Interface edits in a minibinder against a Serratia membrane protein

The target was a membrane protein from Serratia, and the sequence used may represent a single domain of it.

Target sequence: MDDNMKIPALFISTLLLSSCIQASQTYPKDVSEYLKNADDCQYLSGEWDSTLPIKRQREIEKEINSTCNNAEKQKEKLNTKYQKDKNILKAINAYDF

The starting design was an 85-residue minibinder: LRELVEEAYRQITSRVEFKSEEGKRRLYELLVKLVEAEDLDAAVREILERARPYIPSAGNYLLFEYMVKDLARKVEAERRAAAAQ

Backbone model:
């Protein structure tokens, strides 16, 4: 009971449960997970700069390749799965990769 | 400007995997065009579009984008320094 006394968060969930089913809201879960990874990828790419210490440059490069290549694989699957849903296709293809 | 191109080429080809040697040759030509272009923003967009087929990895492509933009900033800085003289 005490751990569930975060009812403000669960309370919002219960109030929205009727619309939370619809608030899964704009996108399916697999699309939402991809969008998060895609955002992380583009954020990491923006941090690279030739003036950074070389060790930091290499760290960013490794993270970019790991995160962005995973997002690319997700995007490929989602383009096939949702090929008839123009709103989802527009969202998943909004990134520069 | 010649040194900027050579430095950028070495950085990019050592860190970004290109699909072919043709891709690397085209990169060099595009970098030369970029540092000579009057509209650097347009030149960056063109090189990104033209290089896309040669860089299959999404991670490498986005890294490439930031390396090219870094070069453009250096070119812009050199142009400002020259104009101030």

The target site was largely helical, including S45, Q57, R58, E61, N65, C68, N69 and E72, with W48, S50, D96 and F97 contributed by loops. The binder met it mainly through helix 4, supported by R15 on helix 1. Each mutant was made from the best design so far, the incumbent, and compared with it. All structures and binding effects were computed estimates and would need confirming by experiment.

Versus the incumbent, A58E was predicted to bind far worse. Binder A58, at the start of helix 4, had nestled against target C68, E72 and F97, with a backbone hydrogen bond to E72. The mutant could not be placed reliably, but a long, acidic side chain plausibly crowded this spot and repelled E72.

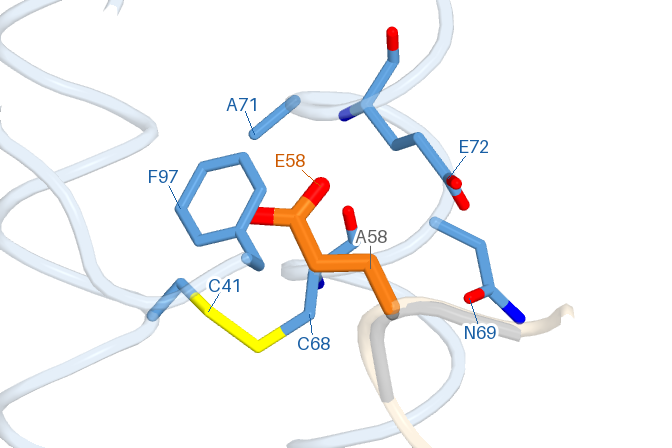
A58E laid onto the earlier design's pose near target C68, E72 and F97, with the old side chain gray, the new one orange and target residues blue. Throughout, dashed lines are the polar contacts of just the one model drawn; the text follows the consensus of the predictions, so the two can differ.

Following G59S, predicted binding was reduced. The backbone of binder G59 in helix 4 had hydrogen-bonded to target N69, and the serine mutant had no dependable bound model. The absence of a side chain may have allowed that close approach.

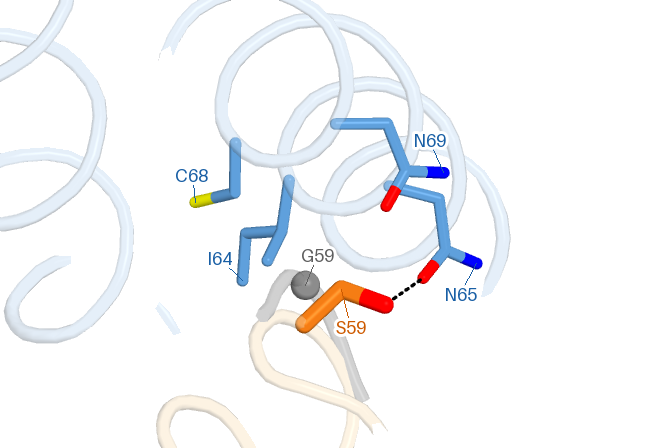
G59S beside target I64, N65, C68 and N69.

With D70L on the binder, computed affinity decreased sharply. D70, farther along helix 4, had rested against target W48 and hydrogen-bonded to S50, despite lying near the like-charged D49. The mutant's position was uncertain. Leucine cannot form a side-chain hydrogen bond, and its lack of polarity probably outweighed any relief from repulsion.

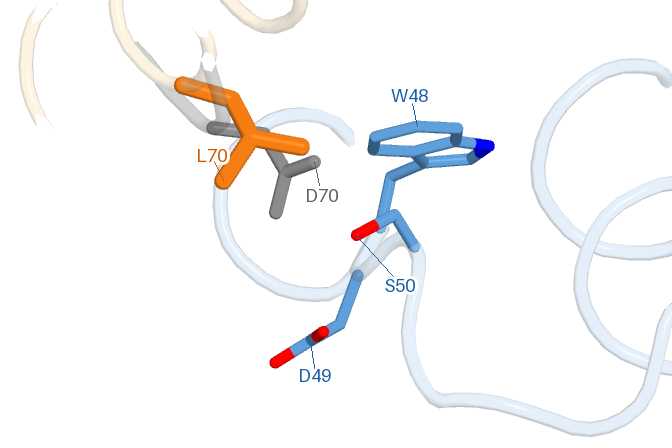
D70L with target W48, D49 and S50.

Under R15N, modelled binding was severely impaired. Binder R15 had hydrogen-bonded to target Q57 and lain against E61 in a salt bridge, although target R58 placed a positive charge nearby. No clear binding arrangement emerged for the mutant; the short, neutral asparagine presumably supplied neither the reach nor the charge of arginine.

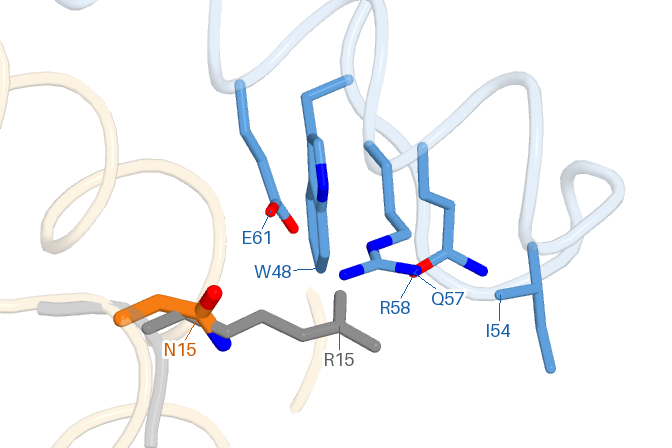
R15N near target Q57, R58 and E61.

For predicted binding, R15Y was strongly detrimental, and the complex was again poorly defined. Tyrosine is larger than asparagine and can hydrogen-bond, but it cannot replace the salt bridge to target E61. This suggested that bulk and polarity alone were insufficient here.

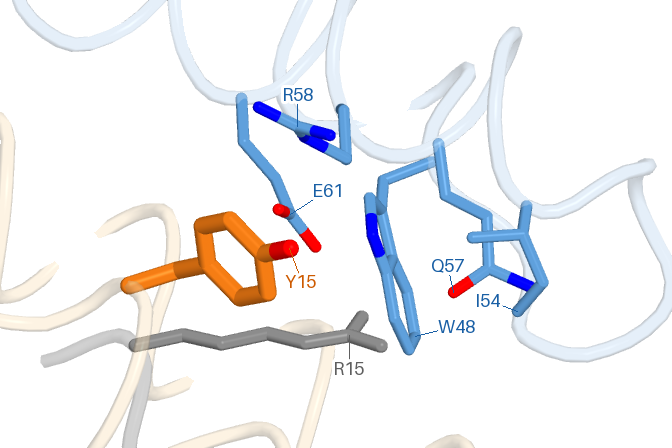
R15Y near target W48, Q57, R58 and E61.

After D70T, the binder showed a loss in computed affinity, with no trustworthy placement on the target. Threonine offers a hydroxyl that could in principle bond to target S50, but it lacks aspartate's charge, and its branched side chain is less suited to a helix. Either difference could have contributed.

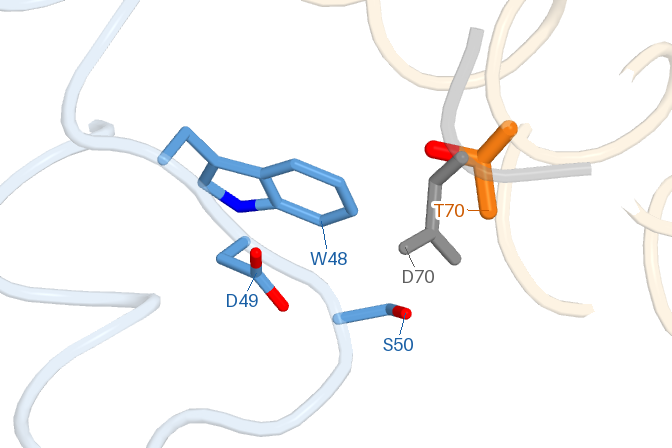
D70T beside target W48, D49 and S50.

Versus the incumbent, L63A was predicted to bind worse. Binder L63 in helix 4 had packed against target W48 and E61. The mutant's contacts could not be established, but trimming leucine to a methyl group probably removed useful nonpolar contact with the tryptophan ring.

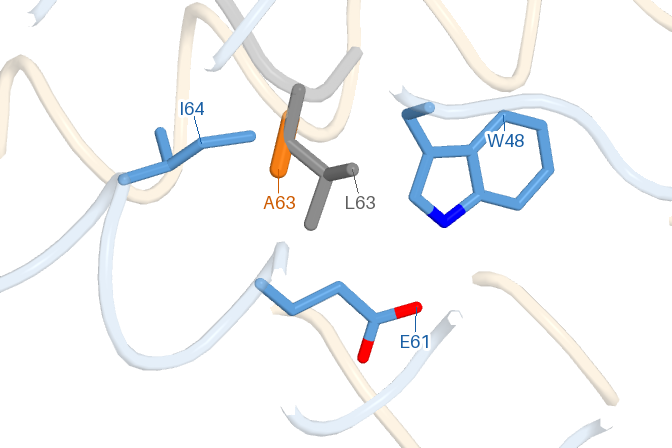
L63A with target W48, E61 and I64.

Following L63R, modelled binding was greatly reduced. Arginine could in principle have paired with target E61, yet no convincing complex was obtained. Together with the alanine result, this implied that the space beside target W48 suited a substantial hydrophobic side chain and tolerated a charged one poorly.

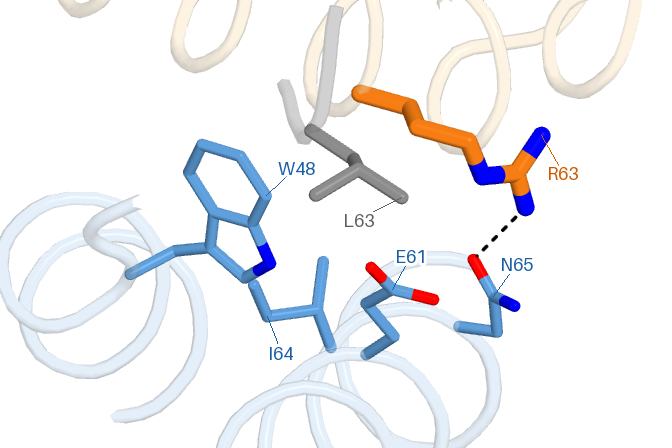
L63R among target W48, E61, I64 and N65.

With R73I, computed affinity roughly matched the incumbent's. Binder R73 in helix 4 had only grazed target D49, and isoleucine made no persistent contact. Binder D70 also ceased to pack against target S50. Neither contact appeared important, and the starting design remained the incumbent.

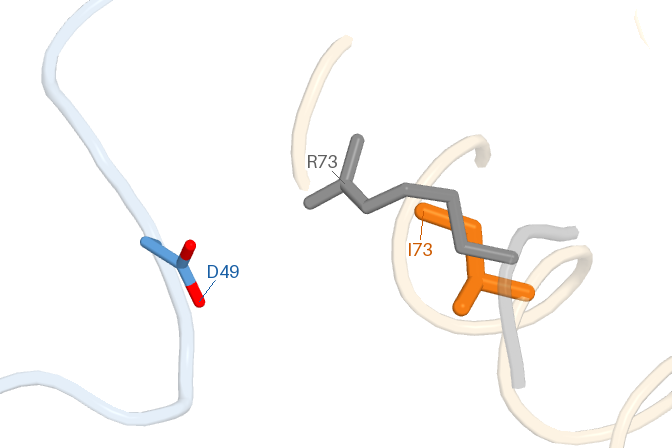
R73I with target D49.

Under E65R, predicted binding was improved. Binder E65 in helix 4 had made no lasting target contact, whereas arginine just reached target D96, and binder L62 gained packing against target C68. Exchanging a negative charge for a positive one near an aspartate probably made the approach more favorable. E65R was carried forward.

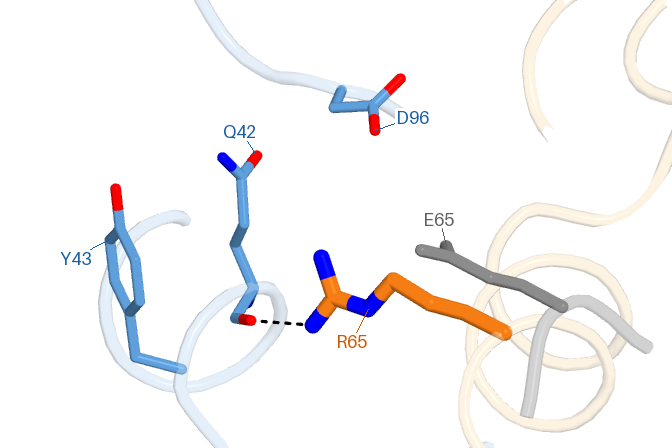
E65R near target Q42, Y43 and D96.

For modelled binding, D70N was highly detrimental. Binder D70 had still contacted target W48 and S50 in the new incumbent, but the mutant's binding mode was unresolved. Asparagine has nearly the shape of aspartate and can hydrogen-bond, so the result pointed to a need for the carboxylate itself. The contacts did not explain why that charge was preferred so near target D49.

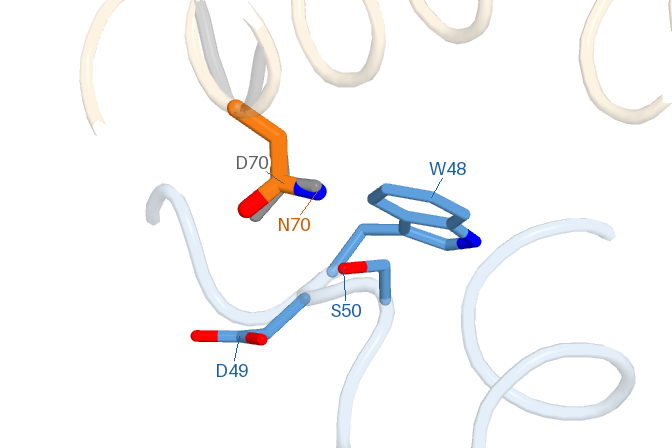
D70N laid onto the earlier design's pose, with target W48, D49 and S50.

After R52S+S57A, the binder showed a loss in predicted affinity. In helix 3, R52S removed a glancing contact with target F97. In the following loop, S57A replaced a hydrogen bond to target N69 with marginal contacts to N69 and E72. Packing between binder D70 and target S50 was also lost. The missing hydroxyl at position 57 was a plausible cause, but the effects of the two edits could not be separated.

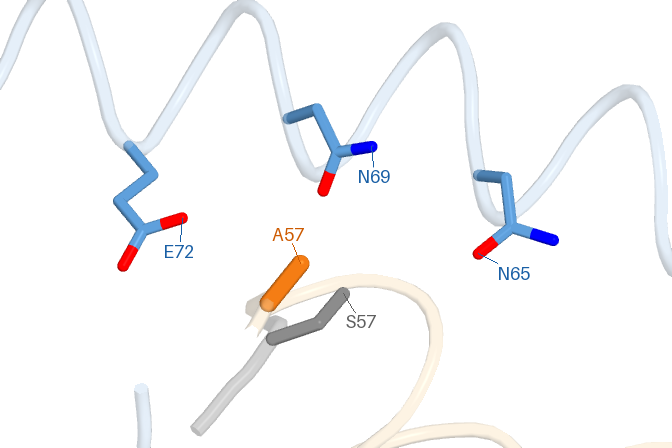
S57A beside target N65, N69 and E72.

Versus the incumbent, R52E was computed to bind far worse. Binder R52 had merely brushed target F97, and glutamate made no stable contact, a difference too small to explain the result. Repulsion from nearby acidic target residues or disturbance of the binder's own fold was possible. Both mutants that replaced this arginine fared worse.

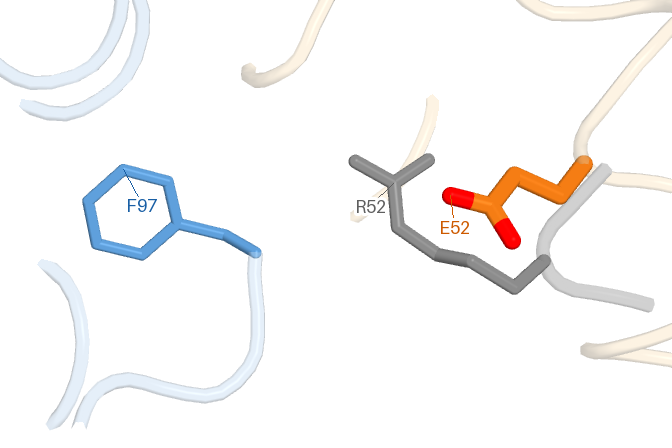
R52E with target F97.

Following Y66E, predicted binding was enhanced. In the incumbent, Y66 of helix 4 had lain against target S45 and G46 and hydrogen-bonded to the S45 backbone. Glutamate kept only the packing with S45, while neighboring binder R65 gained a hydrogen bond to that serine. Target S50 lost its packing with binder D70 and its hydrogen bond from binder K74. The smaller, acidic side chain may have made room for R65 or helped orient it. Y66E joined E65R in the incumbent.

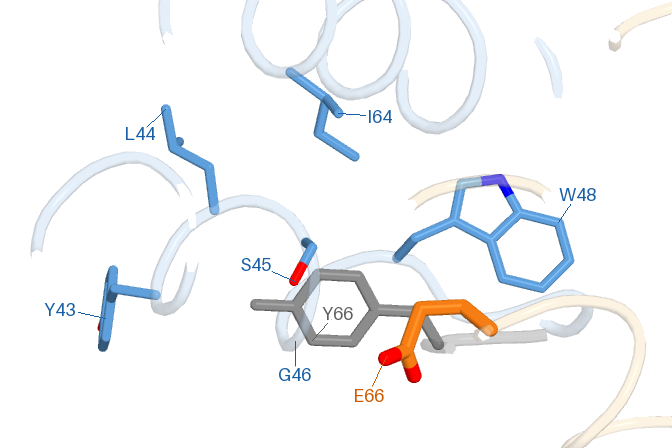
Y66E near target S45, G46 and W48.

With R15A+D70S, computed affinity decreased steeply. Alanine at binder position 15 gave up the hydrogen bond to target Q57 and the salt bridge to E61, retaining only a faint contact with the latter. Serine at position 70 kept the hydrogen bond to target S50 and removed the like-charge pairing with D49, but no longer packed against W48. A new salt bridge from binder R73 to target D49 did not compensate. Neither edit was isolated, although earlier mutants had indicated that both positions were sensitive.

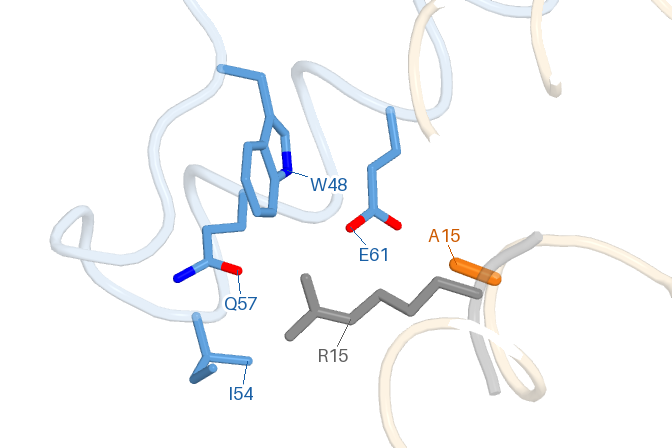
R15A with target W48, I54, Q57 and E61.

Under L1M+F64H, modelled binding was improved. Neither binder position, one at the N-terminus and the other in helix 4, contacted the target consistently before or after the change. Elsewhere, binder S57 regained its hydrogen bond to target N69, and binder D70 no longer sat close to the like-charged target D49. The benefit was probably indirect, perhaps through the seating of helix 4, and could not be assigned to either edit alone. Both were retained.

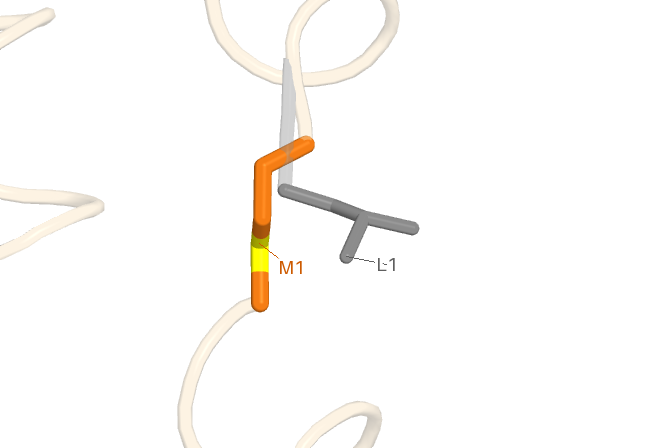
L1M, with no target residue close enough to be drawn.

The best design overall carried L1M+F64H+E65R+Y66E. It was predicted to bind far better than the starting design, and its interface was modelled with confidence.

Final sequence: MRELVEEAYRQITSRVEFKSEEGKRRLYELLVKLVEAEDLDAAVREILERARPYIPSAGNYLLHREMVKDLARKVEAERRAAAAQ

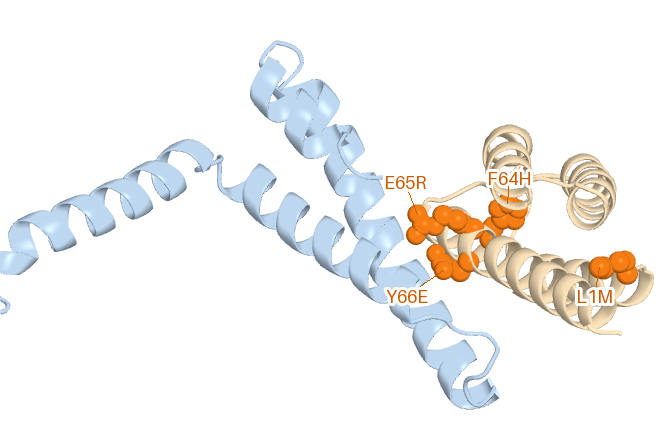
The whole final complex, with the target pale blue, the binder pale orange and side chains that differ from the start shown as orange spheres.

Taken together, the predictions favored a binder helix spanning two nonpolar patches on the target. In the final model, target W48 was contacted by binder L63, E66, M67 and D70, along with Q11 from helix 1. Target C68 and F97 were covered by binder A58 and L62, while binder Y61 lay against target D96 and F97 and hydrogen-bonded to D96. Among the tested positions, the preferences were for a small alanine at 58, glycine at 59 and hydrophobic leucine at 63. Binder residues 57 to 60 secured the start of the helix through hydrogen bonds, mostly involving backbone, to target N65, N69 and E72.

Around this core, the predictions favored arginine at binder position 15 for target Q57 and E61, aspartate at 70 for target W48 and S50, and arginine at 65, which ultimately hydrogen-bonded to target S45 and formed a salt bridge with D96. Alongside R65, glutamate was preferred to tyrosine at 66, while position 73 tolerated isoleucine. The predictions argued against acidic side chains at 52 or 58, adding a side chain at 59, shrinking or charging L63, and replacing R15 or D70, even with a change as conservative as aspartate to asparagine.